Client: My target is a HicB family protein from Clostridia: MRNVYPVYFTKTEKNILVEVPDFDILTEGRDMNEAIDMARDAIELKCISMEDDKEDIPDPSRITELDISSGTFAEEGETIVSFVDVDSAEYRRKIDTRTVRRNVALPSWLNYEAGYFAHCI

The starting binder is this nanobody: EVQLVESGGGLVQPGGSLTLSCAASGSISGFNLMAWYRQAPGKKRELVAGILRFGGAKYADSVKGRFTISRDNAKNSVYLQMNSLRAEDTAVYYCAVGAAFTLDVAHWGQGTLVTVSS

Predicted complex (target, then binder):
Amino acid sequence: MRNVYPVYFTKTEKNILVEVPDFDILTEGRDMNEAIDMARDAIELKCISMEDDKEDIPDPSRITELDISSGTFAEEGETIVSFVDVDSAEYRRKIDTRTVRRNVALPSWLNYEAGYFAHCI
Amino acid sequence: EVQLVESGGGLVQPGGSLTLSCAASGSISGFNLMAWYRQAPGKKRELVAGILRFGGAKYADSVKGRFTISRDNAKNSVYLQMNSLRAEDTAVYYCAVGAAFTLDVAHWGQGTLVTVSS
């Protein structure tokens, strides 16, 4: 599955807080590069889990239908909305490659940098 | 190798207060979320509250205004202040760490029992 989801990025003094409203995902990154990567990883992991459980993947909300002021982190700093592209099929292949000798695809979020650079997306 | 050790559970009267604590051993630098879940007999395990490394927090609707989550990053610890306790808060409370809200939990604690009864 390939899609593009709106993501709230809230800049604080120390980090960037991340909310993906279509999935109720909350996470963070130290800077915008990491925040985007964490958003993509979280959405793709959730999509894989939902596919395996035979749940319907939410369609992306239209940006005009979103109320940024009602976001979980709205009071923590300045919030912008940007789009994050996801590819759950490609991500599933990356997980299998990185965890070659295991049957369970549980990626290491911060300690696993090799073999998955989605920088050109 | 991450172990989560909960403490502070017990028996308390309705309207009372209790503080749960959880300390992580080992490195949790790869996990932004520390959270409390609970499971009552015959019910599914549900999120009570979670907190990200820099203080972004979310609460279940049923506990908003009564419970407060906090964390101490220097001690790798998370706390749940529970006030105005009700009988329906009776459950085993589990400490958890993970990458983000809504994603699968990476590590669970053993659980601590909270009983709210007259």

How does it sit?

Consultant: All structures and binding outcomes here are computed predictions, not measurements. Numbering runs sequentially along each chain, without an antibody scheme.

In the binder's CDR3 loop, F101 forms a backbone-to-backbone hydrogen bond with L26 on a target strand. Binder T102 bonds to the backbone of target D24, and binder L103 rests against the target's helical A42 and K46. In CDR2, L52 meets target T27, E28 and F73, while binder F54 covers target N15 and E28, and binder K58 leans on target L26.

Client: What does the first trial, F31Y, do to affinity?

Consultant: Nothing meaningful; predicted affinity holds steady. Neither ring at this CDR1 position keeps steady contact with the target, so the starting design stays.

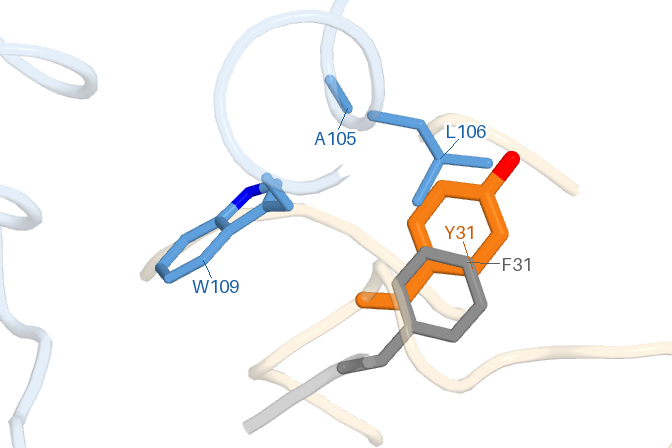
F31Y, with the old side chain gray, the new one orange, and target A105, L106 and W109 blue. These views use one predicted model apiece and draw its polar contacts as dashes; the description keeps to bonds found in a majority of the models.

Client: Would dropping T102G from the panel mean missing a better binder?

Consultant: Yes, keep it; it is predicted to bind far better. Threonine's contacts with target D24 and I25 give way to a hydrogen bond from glycine's backbone to target K46. Having no side chain may let the loop turn closer to the helix. This becomes the best design so far, the basis for further substitutions.

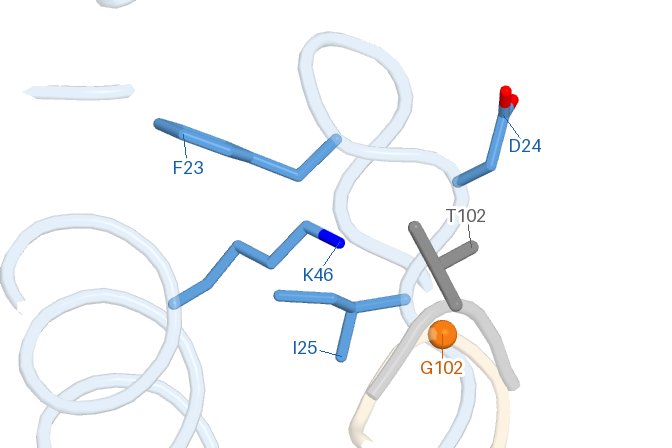
T102G beside target D24, I25 and K46.

Client: Is binding gained or reduced with R53D, G56I, A57R and A99D?

Consultant: Greatly reduced, by prediction. Position 53 keeps its backbone bond to target E28, isoleucine reaches target L17, E28 and F73, and the new arginine finds no lasting partner. Position 99 trades target Y112 for L45. A charge against leucine may be costly, but no single substitution can be blamed.

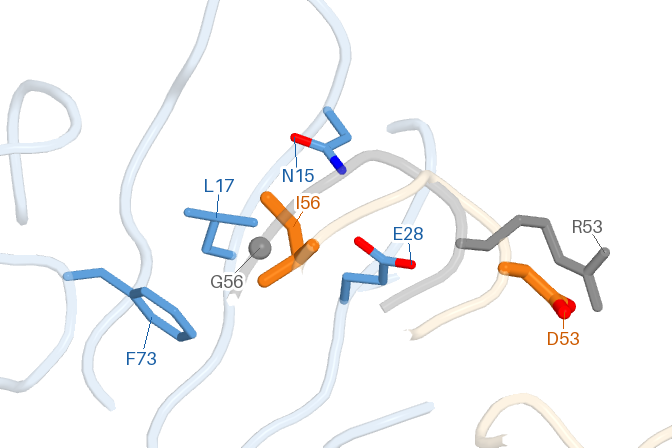
G56I and R53D with target L17, E28 and F73.

Client: What happens to affinity with L52N, K58S, A99Y and G102M?

Consultant: Predicted affinity falls sharply, and no reliable binding arrangement emerges. The set replaces two side chains that lie against the target strand and removes the flexible glycine, any of which could matter.

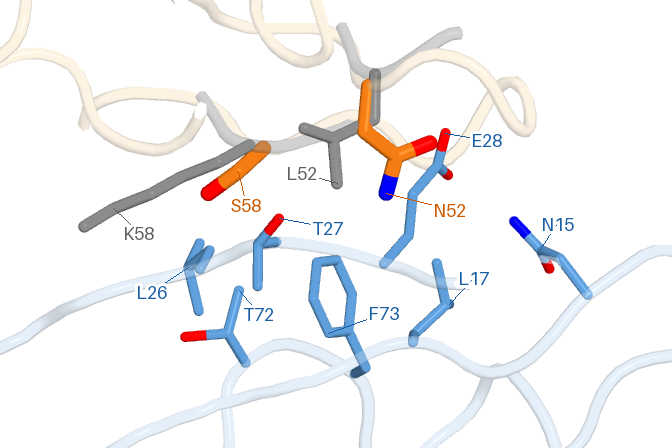
L52N and K58S, overlaid on the earlier design's pose, near target L26, T27 and E28.

Client: Is K58T affinity-enhancing, affinity-reducing or affinity-neutral?

Consultant: Affinity-reducing, as modelled. Lysine lies against target L26, whereas threonine only grazes target L26 and T72, and the binder shifts. The short, branched side chain probably lacks the reach.

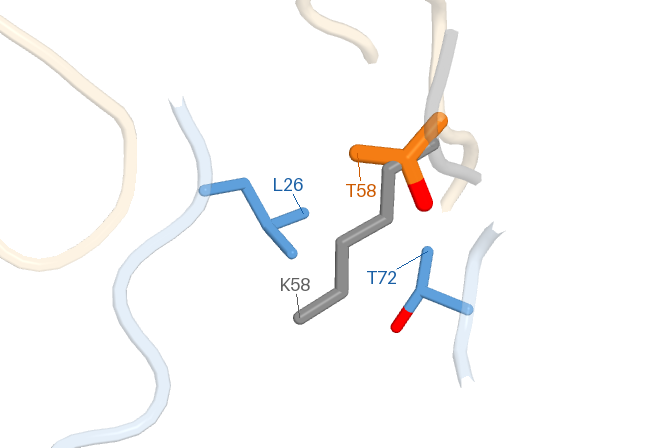
K58T beside target L26 and T72.

Client: What does L103V do to affinity?

Consultant: It lowers predicted affinity. Leucine meets target A42 and K46; valine meets I25, A42 and L45. The binder moves, gaining hydrogen bonds to target T27 and E28, but its K58 leaves target L26. The contacts alone don't explain why that trade is unfavorable.

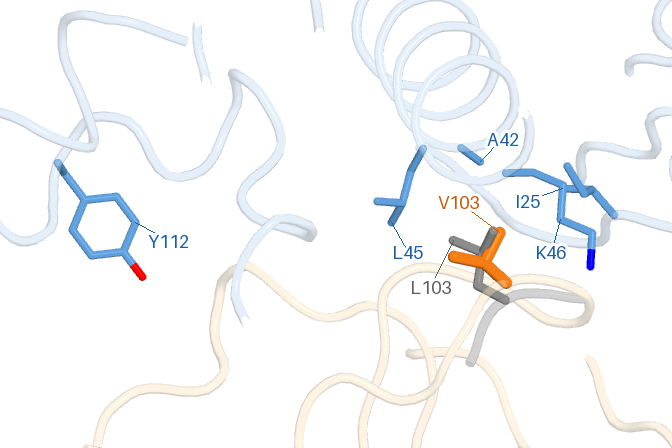
L103V among target I25, A42, L45 and K46.

Client: Would I miss a better binder by dropping A99V?

Consultant: No, it is expected to bind about the same. Alanine touches target Y112 and valine merely brushes target L45, so the extra bulk apparently buys little.

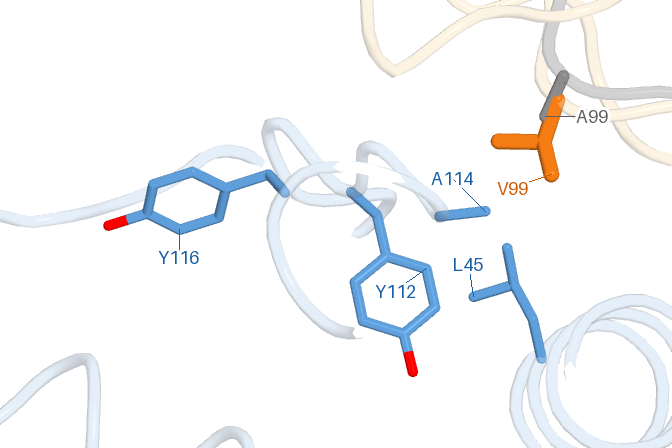
A99V with target L45 and Y112.

Client: Is binding gained or reduced with F31G and R53G?

Consultant: Neither; predicted binding is essentially unchanged, though the binder repositions. Position 31 still has no steady partner. Position 53 bonds to target E28 through its backbone, which glycine also supplies.

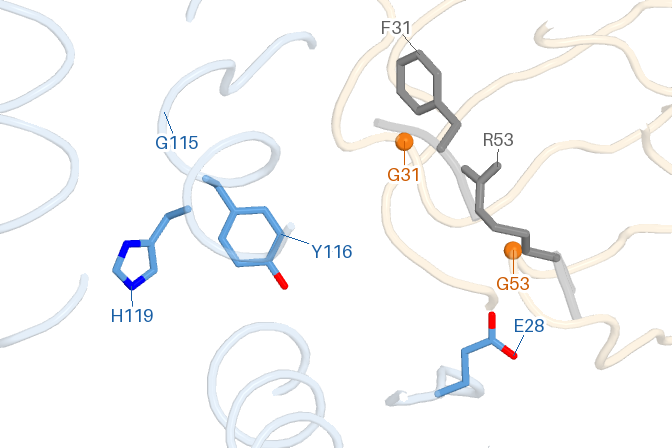
F31G and R53G with target E28, Y116 and H119.

Client: What happens to affinity when F54S and F101V are introduced?

Consultant: Predicted affinity rises. The ring at 54 lies across target N15, E28 and R30; serine instead hydrogen-bonds to N15 and E28, keeping the backbone bond to E28. Valine preserves both the backbone pairing and the packing with target L26. The binder shifts, bringing its L52 against target F73. A small hydroxyl plausibly suits the polar patch, though neither substitution is isolated. Both enter the best design so far.

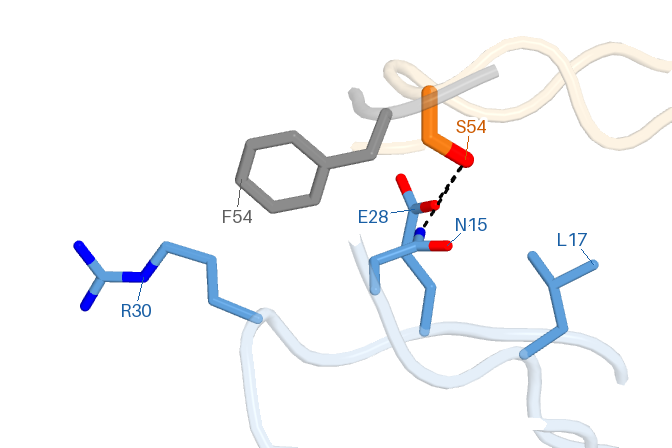
F54S beside target N15, E28 and R30.

Client: How would you categorise A99S with V101Y?

Consultant: Affinity-reducing, by prediction. Serine, like alanine, only skims target T27. Tyrosine keeps the bond to target L26 and adds contact with target D24, so the contacts offer no clear cause.

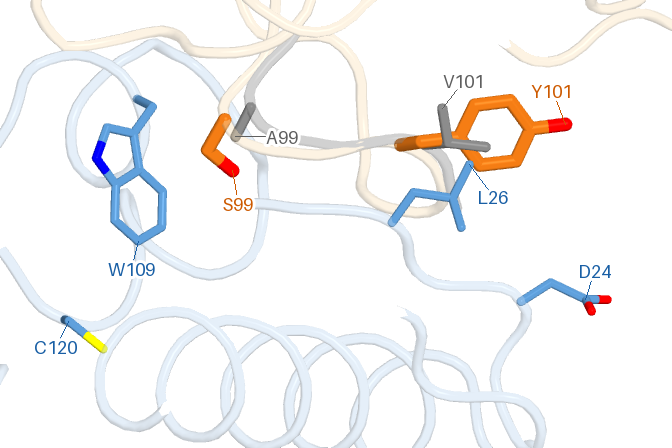
V101Y and A99S with target D24, L26, W109 and C120.

Client: What do A99K and L103I do to affinity?

Consultant: Computed affinity holds steady. Lysine makes only glancing contact with target T27, D41 and L45. Isoleucine retains target A42 and K46 and adds I25, apparently doing leucine's hydrophobic job. Neither is carried forward.

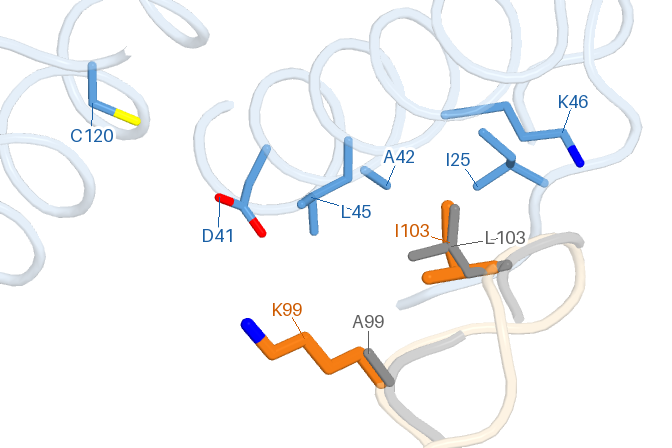
L103I and A99K among target I25, D41, A42, L45 and K46.

Client: Would dropping the combination F31V, S54D, V101I and A106Y mean missing a better binder?

Consultant: No, drop it; predicted binding declines. Aspartate still bonds to target N15 but puts a negative charge beside target E28, a possible source of repulsion. The binder shifts, and its L52 leaves target F73. Isoleucine preserves the contacts with target L26, while binder positions 31 and 106 make little or no contact.

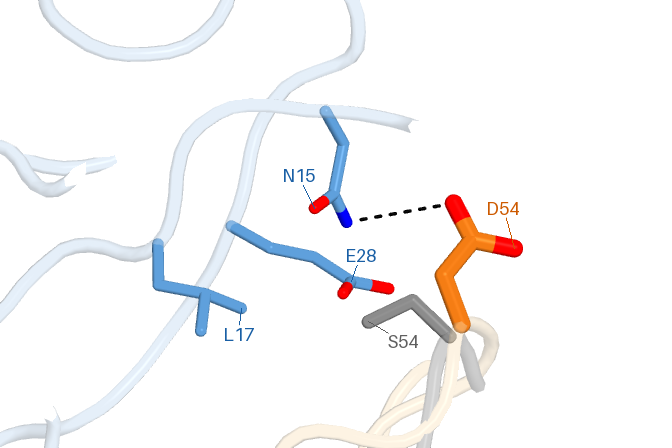
S54D beside target N15, L17 and E28.

Client: Is binding gained or reduced with N32H and K58N?

Consultant: Neither, as modelled. Histidine turns faint contacts into a hydrogen bond to target E28 and packing against E28 and M38. Asparagine at 58 keeps target L26 but loses T72. The gain and loss may cancel.

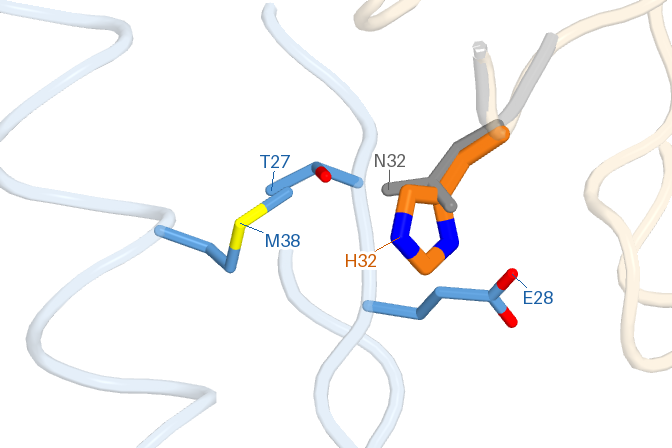
N32H with target T27, E28 and M38.

Client: What happens to affinity with S29G, S54D, V101A and G102E?

Consultant: Predicted affinity falls steeply, leaving no trustworthy placement to inspect. An acid near target E28 and the loss of the binder's glycine at 102 are both plausible causes.

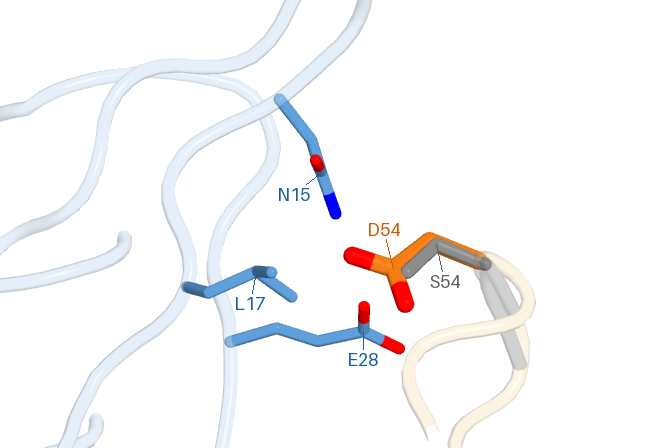
S54D, overlaid on the earlier design's pose, near target N15, L17 and E28.

Client: Categorise S54F, A99P, V101F and G102T together.

Consultant: Strongly affinity-reducing, by prediction. This amounts to the starting design with a proline that hardly reaches the target. The pairing with target L26 survives, but serine's side-chain bonds to target N15 and E28 disappear, as does glycine's bond to target K46. Those losses probably outweigh the new contacts elsewhere.

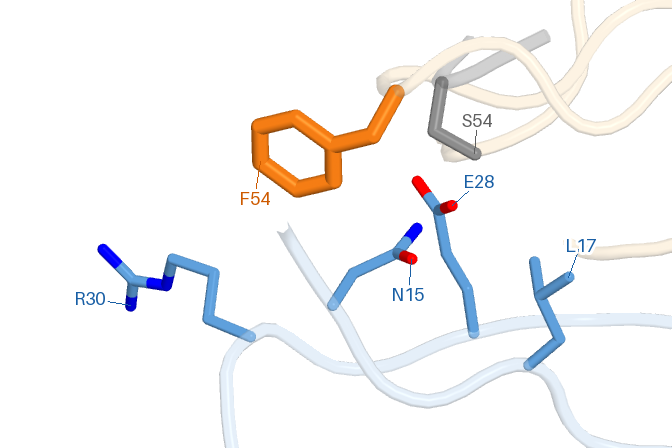
S54F beside target N15, E28 and R30.

Client: What do G56F, A99L, V101F and L103V do to affinity?

Consultant: They raise predicted affinity, giving a new best design so far. Where glycine scarcely makes contact, the ring at 56 lies against target L26, T72 and F73. Leucine at 99 reaches target M38 and D41, and its backbone bonds to target T27. Position 101 stays paired with target L26, and valine at 103 meets target I25, A42 and L45.

The binder resettles: its N32 and D104 bond to target T27 and S49 respectively, while its L52 and S54 release target F73 and N15. Filling out the nonpolar contact may be what helps, but the credit belongs to the set. L103V alone lowers predicted affinity in the earlier design, so context may matter.

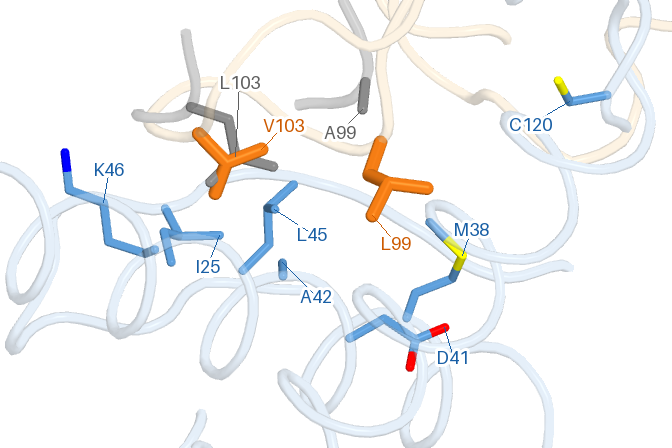
A99L and L103V among target I25, M38, D41, A42 and L45.

Client: Would I miss a better binder by dropping the set N32H, S54F, G102T and V103P?

Consultant: No; predicted binding declines. Histidine and phenylalanine spread over more surface around target E28, but threonine loses the backbone bond to target K46, and proline gives up valine's packing. As the binder moves, its F56 leaves target L26 and T72. The extra contact seemingly cannot make up for those losses.

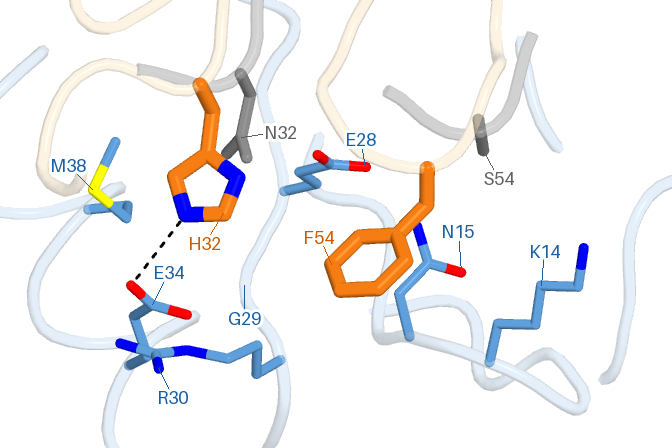
N32H and S54F with target N15, E28, R30, E34 and M38.

Client: Is binding gained or reduced with A100V?

Consultant: Greatly reduced, as computed. Both residues sit against target T27, but with valine the binder shifts. Its F56 leaves target L26 and T72, and its N32 loses a bond to the backbone of target E28. New contacts, including a salt bridge from binder D104 to target K46, don't compensate. There is probably too little room for a branched side chain.

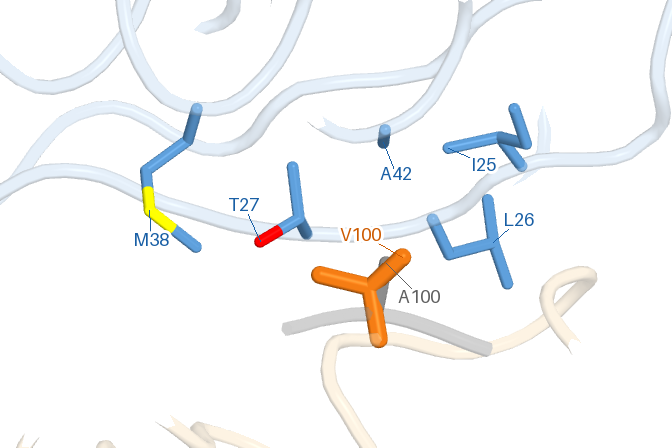
A100V among target I25, L26, T27, M38 and A42.

Client: What happens to affinity with F56N, L99H, F101N and G102A?

Consultant: Predicted affinity drops heavily, and the binder has no dependable position. Three hydrophobic contact residues turn polar and the glycine gains a methyl group, so lost packing and a stiffer loop could both contribute.

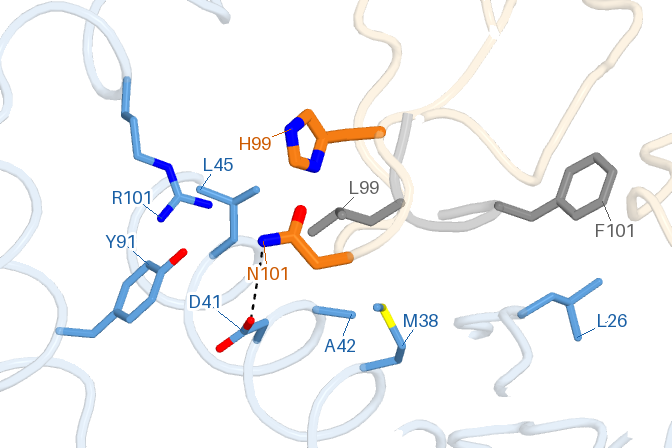
L99H and F101N, overlaid on the earlier design's pose, near target L26, M38 and D41.

Client: Which design is best overall?

Consultant: The one carrying F54S, G56F, A99L, T102G and L103V, with F101 restored. It has a confidently modelled interface and is predicted to bind far better than the start: EVQLVESGGGLVQPGGSLTLSCAASGSISGFNLMAWYRQAPGKKRELVAGILRSGFAKYADSVKGRFTISRDNAKNSVYLQMNSLRAEDTAVYYCAVGLAFGVDVAHWGQGTLVTVSS

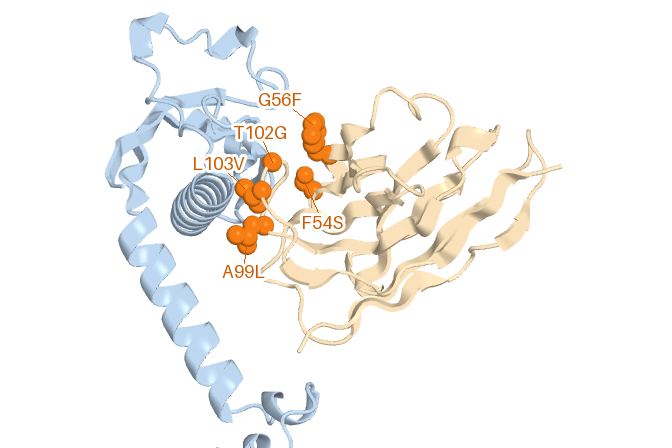
The final complex, with the target pale blue, the binder pale orange, and side chains that differ from the start as orange spheres.

Client: So what does this target want from a binder?

Consultant: The predictions favor backbone hydrogen bonds from binder positions 53, 54, 99 and 101 to the target strand at L26 to E28. Glycine at binder 102, bonding to target K46, is the clearest single gain, and binder 100 does much better as alanine than as valine.

With support only from combined substitutions, they also favor a small, neutral hydrogen-bonding residue at 54, an aromatic ring at 56, and leucine at 99. Phenylalanine or valine serves at 101, and an aliphatic side chain at 103 meets the target helix, its best size apparently depending on its neighbors. Binder N32 and D104 add flanking hydrogen bonds.

They argue against threonine at 58 and, less directly, against an acid beside target E28, proline at 103, or making the hydrophobic contacts polar all at once.